Side-chain substitutions in a minibinder against a plant syntaxin-domain protein

The target was a syntaxin N-terminal domain-containing protein from Pentapetalae, and the sequence used may represent just one domain of it. The site was mostly helical, bringing together stretches near the two ends of that sequence.

Target sequence: MDAANRLSAIAAEMGQLQNEIQQHHRVLNSFLRSVRTMDPARKEARIRATRERIEGLEERQQALRAEQQTLIVHGALGRLED

Starting minibinder, 73 residues: SIWYILFDALQRIGANPGKPKAFEAAYRAFIRIVEDRMAEDKAEGSEGARREYRMLLRLRAGARRLHRRVRAR

Co-folded model of the target and the binder:
Amino acid sequence: MDAANRLSAIAAEMGQLQNEIQQHHRVLNSFLRSVRTMDPARKEARIRATRERIEGLEERQQALRAEQQTLIVHGALGRLED
Amino acid sequence: SIWYILFDALQRIGANPGKPKAFEAAYRAFIRIVEDRMAEDKAEGSEGARREYRMLLRLRAGARRLHRRVRAR
């Protein structure tokens, strides 16, 4: 895959990841602010699961950012074909 | 610093007139990386983060000037 196409694909996935992260933060904030809707043990489990999901998505974002940086640097050496 | 390495790389890609699609994609990625870091620095708000934010503002401006020059040729 050439660098321009890969950079475009990364941009699309980064947008999707940001949307998912925002959705999970909204859910997490709902649990942390509104206290009466479920059993405390189930609430704690849901908060933990949501935090773990956010962490996984953020790790994926960091990996994609690192790849973007690598591709930009590689492109500067781009006398080699993409 | 990684930021100057990335900016130098973007300048080198922009100097190659045979790869305009690659430059546009690299420019868009560079701007995204810089603006994401600027947002993190602004949220942190420390003295170090404010210094980095100001440096990133200058790099973003430099990249935008480069983009205009590349498009003008």

All structures and binding effects described here were predicted by computation, and none was measured in a laboratory.

On the binder's first helix, Leu6, Ala9 and Ile13 gathered around target Ile72, while Arg12 lay against target Ala76. On its second helix, Lys21 and Ala25 met the target's N-terminal stretch, Ile33 touched target Gln68, and Asp36 formed a salt bridge with target Arg65. Each mutant of the binder was made from the running best and compared with it.

The first mutant, Ile33Ser, had lower predicted affinity. Isoleucine had rested against target Gln68, whereas the serine mutant could not be placed reliably. A small polar side chain probably offered too little packing surface.

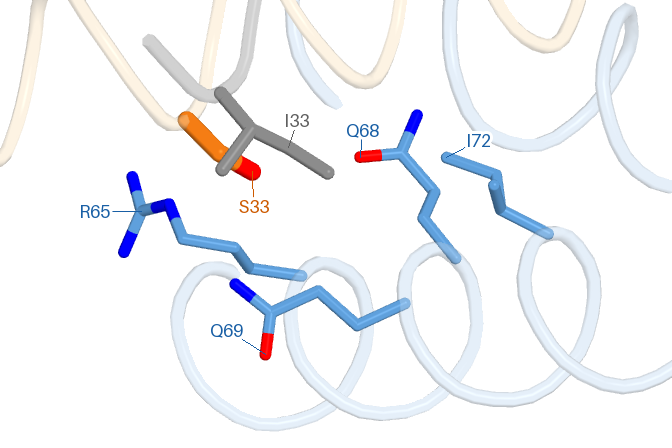
Ile33Ser, with the old side chain gray, the new one orange, and target Arg65, Gln68, Gln69 and Ile72 blue. Each close-up shows one of several predicted models, with close polar atoms joined by dashes; the text goes by what most predictions agree on, which may be fewer bonds.

With Ile33Leu, predicted affinity increased. Contact shifted from target Gln68 to Arg65 and Gln69, suggesting that a side chain branched farther from the backbone fitted their aliphatic portions better. This became the running best.

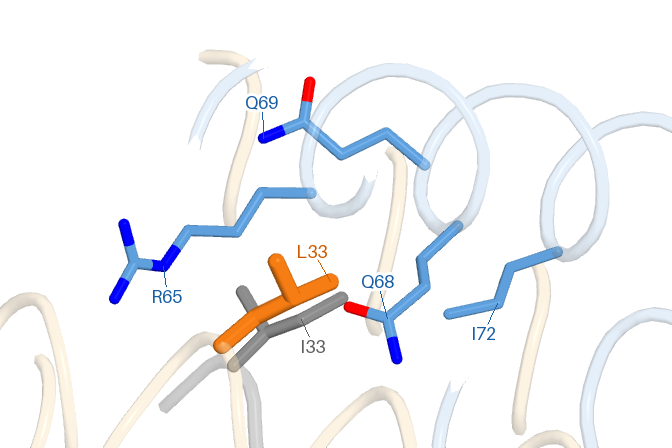
Ile33Leu beside target Arg65, Gln68, Gln69 and Ile72.

Ala22Tyr + Arg32Ser improved the modelled interface, and both substitutions were carried forward. Alanine had only grazed the target, but tyrosine lay against its Ala3, Ala4, Leu7 and Gly75 and hydrogen-bonded to the backbone of its Leu71 and Gly75. Serine gave up the arginine's contact with target Met14. The added aromatic packing was a plausible cause, though neither substitution was tested alone.

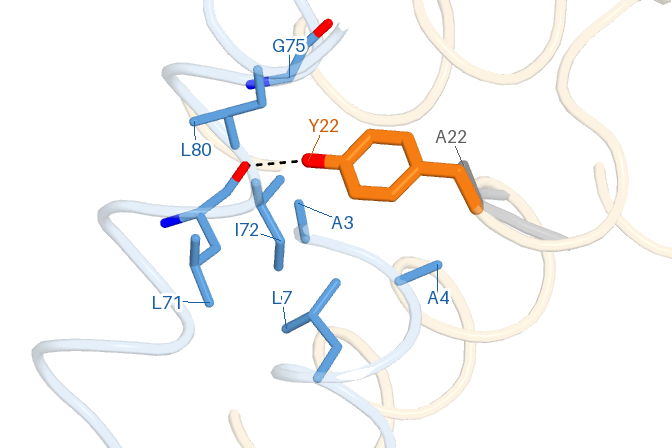
Ala22Tyr among target Ala3, Ala4, Leu7, Leu71 and Gly75.

Ile13Tyr was inferior by the score. Tyrosine retained the contacts with target Ile72, Gly75 and Ala76 and added hydrogen bonds to the nearby target backbone, but binder Tyr22 lost its bond to Gly75. The two rings may have competed for the same stretch of helix.

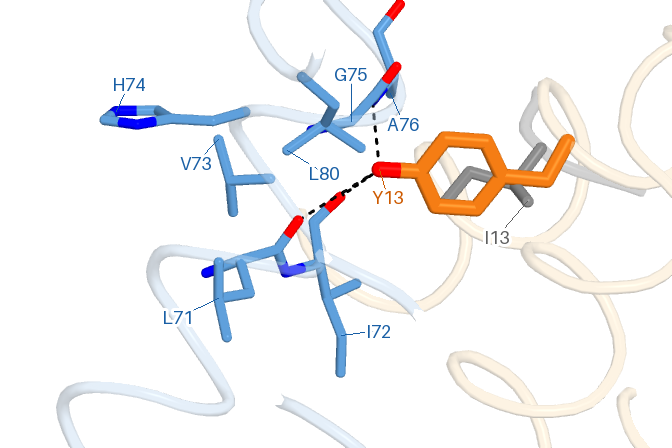
Ile13Tyr with target Leu71, Ile72, Gly75 and Ala76.

Predicted affinity decreased with Ala25Ile. Alanine had touched target Leu7, and isoleucine reached Ala4 as well. However, binder Tyr22 lost its hydrogen bond to target Gly75 and binder Ala29 left target Gln68, as though the extra bulk had propped the helices apart.

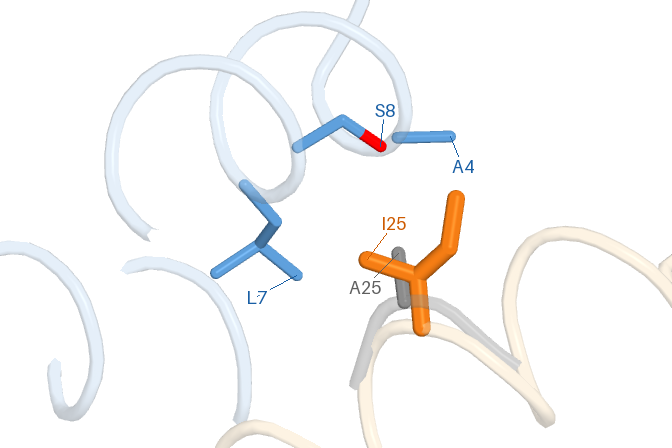
Ala25Ile facing target Ala4, Leu7 and Ser8.

Asn16His left predicted affinity essentially unchanged and was not kept. This loop asparagine had brushed target Glu81, while histidine packed against and hydrogen-bonded to target Arg79, with no evident net benefit.

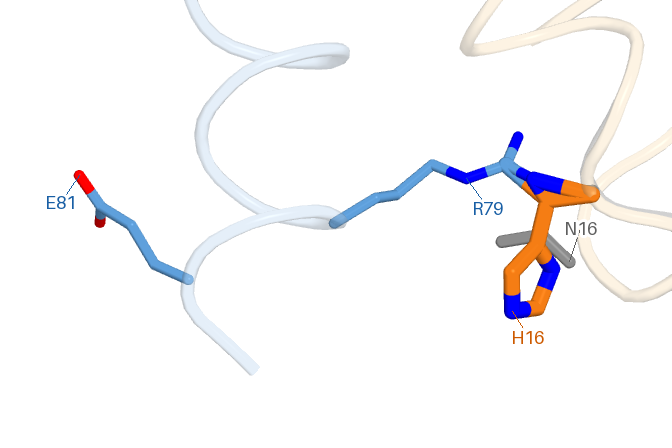
Asn16His near target Arg79 and Glu81.

With Leu10Lys, the modelled interface deteriorated sharply. Leucine had made only marginal contact with target Ile72, yet the lysine mutant had no dependable bound arrangement. Perhaps the charge disrupted hydrophobic packing that supported the binder's first helix.

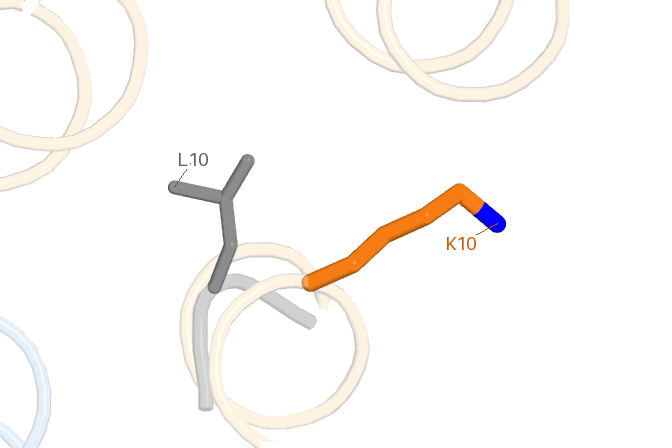
Leu10Lys, with no target residue close enough to be drawn.

Tyr22Phe was superior by the score and became the running best. Removing the hydroxyl sacrificed the hydrogen bonds, but the ring stayed against target Ala3, Ala4, Leu7 and Gly75 and also reached Leu80. This nonpolar patch apparently rewarded the ring itself, while the hydroxyl's bonds may not have repaid the cost of taking it out of water.

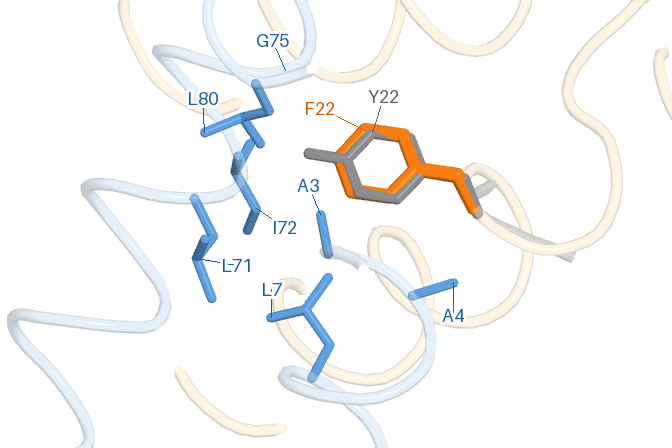
Tyr22Phe among target Ala3, Ala4, Leu7, Gly75 and Leu80.

For Ala9Phe, predicted affinity was lower. The ring traded alanine's contact with target Ile72 for Val73, Ala76 and Leu77, and binder Leu6, Arg12 and Ile13 lost their respective contacts with target Ile72, Ala76 and Gly75. A small residue probably let the whole helix sit closer.

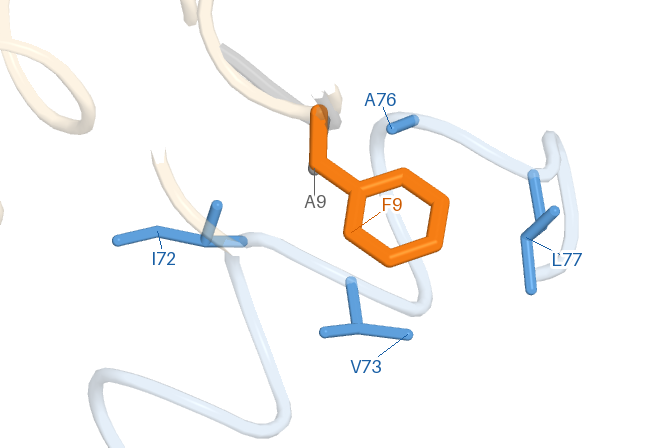
Ala9Phe beside target Ile72, Val73, Ala76 and Leu77.

Arg28Lys was about level by the score, so arginine stayed. Neither of these positively charged side chains engaged the target consistently.

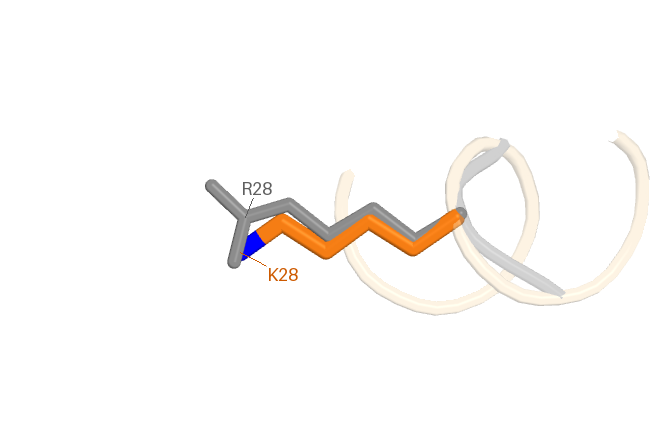
Arg28Lys, with no target residue near enough to appear.

The modelled interface deteriorated with Leu6Gln. Glutamine preserved the contact with target Gln69 but lost the one with Ile72, whose hydrocarbon side chain likely suited leucine better than an amide. Binder Lys21 also stopped packing against target Ala4.

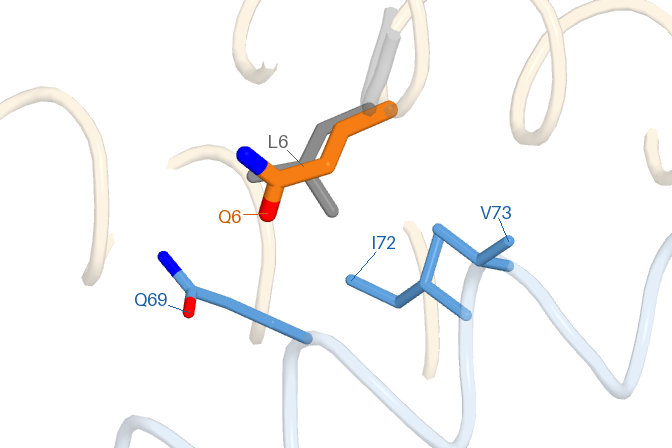
Leu6Gln facing target Gln69, Ile72 and Val73.

Ile2Tyr made little difference to predicted affinity and was set aside. Tyrosine settled against target Gln69, which isoleucine had hardly reached, but extra packing at this end of the helix seemed to count for little.

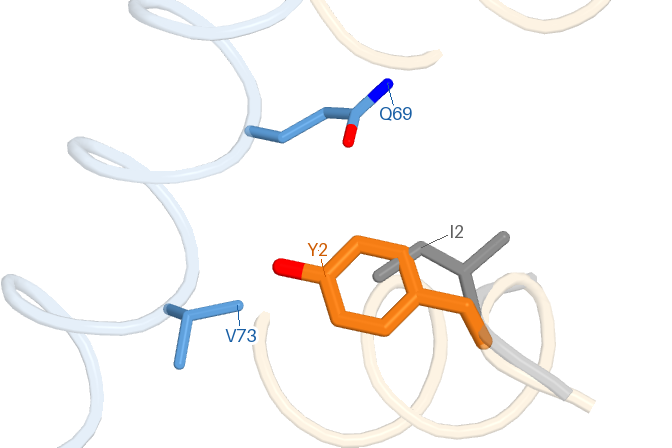
Ile2Tyr near target Gln69 and Val73.

Predicted affinity also held steady with Glu40Gln, which was not retained. Glutamate had only skimmed target Gln62 and Arg65, and glutamine made no lasting contact, so the charge appeared dispensable.

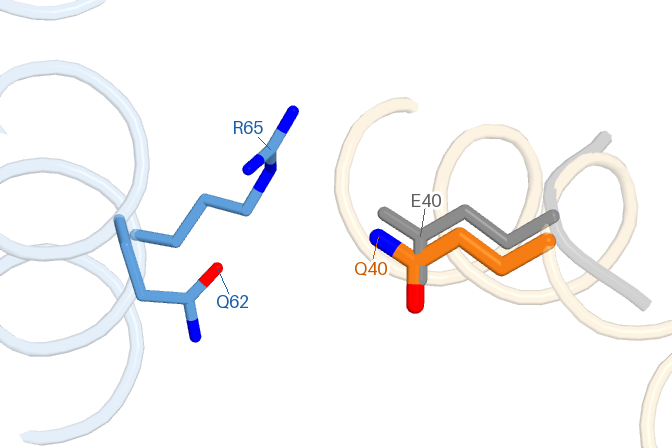
Glu40Gln with target Gln62 and Arg65.

Phe30Lys was far inferior by the score. The ring had scarcely touched target Ile72, and lysine found no stable partner on the target. Meanwhile binder Leu6 lost target Ile72, and binder Leu33 lost target Arg65 and Gln69. Those wider losses suggested that phenylalanine helped hold the binding face in shape.

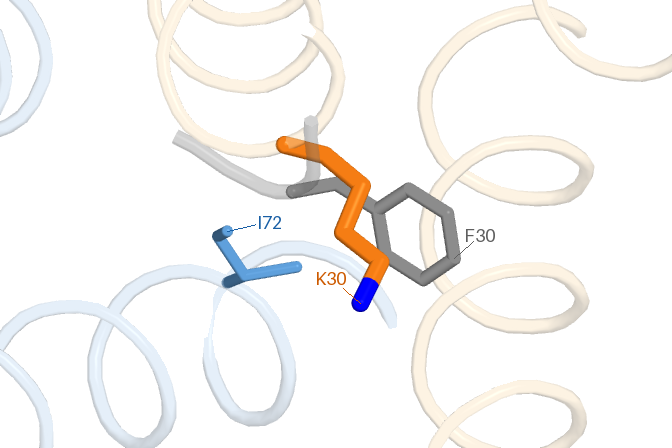
Phe30Lys near target Ile72.

With Ile13Val, predicted affinity was about the same, and isoleucine remained. The shorter valine kept target Ala76 but let go of Ile72 and Gly75. A new salt bridge between binder Lys21 and target Asp2 may have offset the loss.

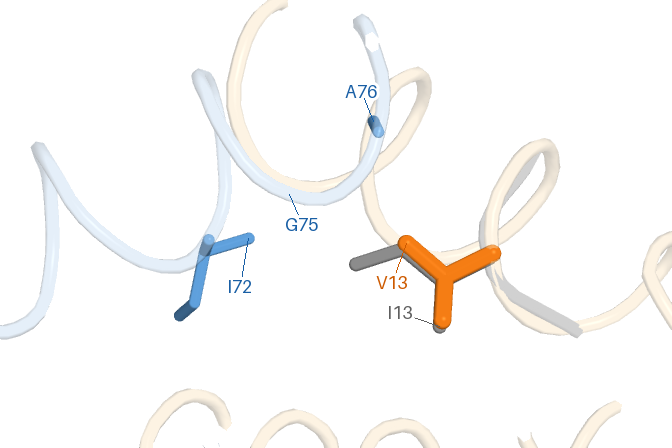
Ile13Val beside target Ile72, Gly75 and Ala76.

Leu33Phe decreased predicted affinity. The ring added target Gln68 and Ile72 to leucine's partners, Arg65 and Gln69. However, binder Leu6, Ile13 and Ala29 parted from target Ile72, Gly75 and Gln68, respectively, so the larger side chain seemed to gain contact at the expense of the remaining interface.

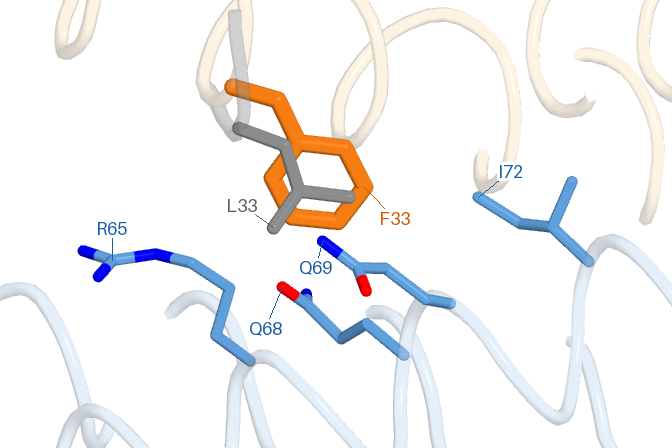
Leu33Phe among target Arg65, Gln68, Gln69 and Ile72.

For Ala29Gly + Phe30Ser, predicted affinity was much lower. Glycine kept only a trace of alanine's contact with target Gln68, serine merely grazed target Ile72 as phenylalanine had, and binder Leu6 lost target Gln69. Glycine may have loosened the helix and serine may have left a cavity, but their effects could not be separated.

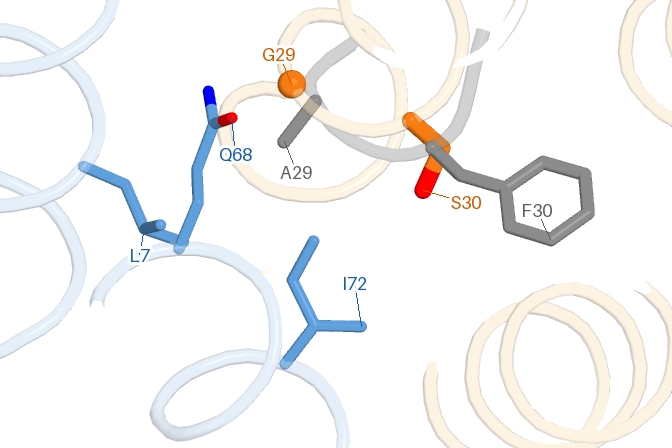
Ala29Gly + Phe30Ser with target Leu7, Gln68 and Ile72.

The overall best design carried Ala22Phe + Arg32Ser + Ile33Leu. It was far superior to the start by the score, and its interface was predicted with confidence.

Final sequence: SIWYILFDALQRIGANPGKPKFFEAAYRAFISLVEDRMAEDKAEGSEGARREYRMLLRLRAGARRLHRRVRAR

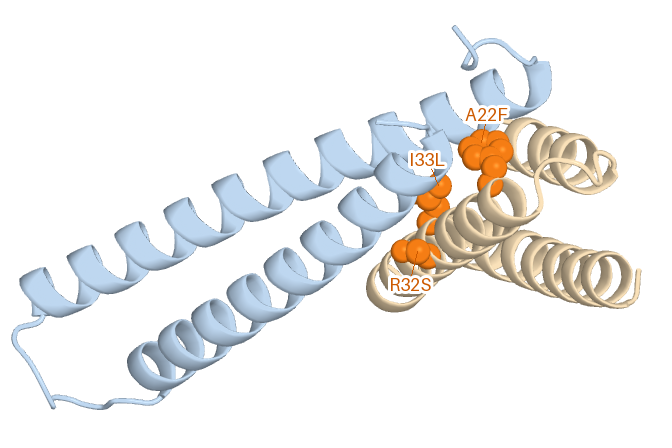
The whole final complex, with the target pale blue, the binder pale orange and side chains that differ from the start as orange spheres.

Taken together, the predictions favored a closely fitted, largely nonpolar binding face. Binder position 22 did best with phenylalanine covering the patch around target Leu7 and Gly75. Position 33 did best with the medium-sized leucine against target Arg65 and Gln69. Around target Ile72 and Ala76, the preferred binder residues were leucine at 6, alanine at 9 and isoleucine or valine at 13. A hydrogen bond from binder Lys21 to target Asn5 and a salt bridge from binder Asp36 to target Arg65 flanked this face, although neither position was varied.

The predictions also favored keeping alanine at binder position 25 and, less certainly, at 29, along with the hydrophobic Leu10 and Phe30 despite their slight contact with the target. They disfavored lysine at 10 or 30 especially strongly, and also weighed against polar replacements at 6 or 33 and extra bulk at 9, 13, 25 or 33, where new contacts came with losses elsewhere.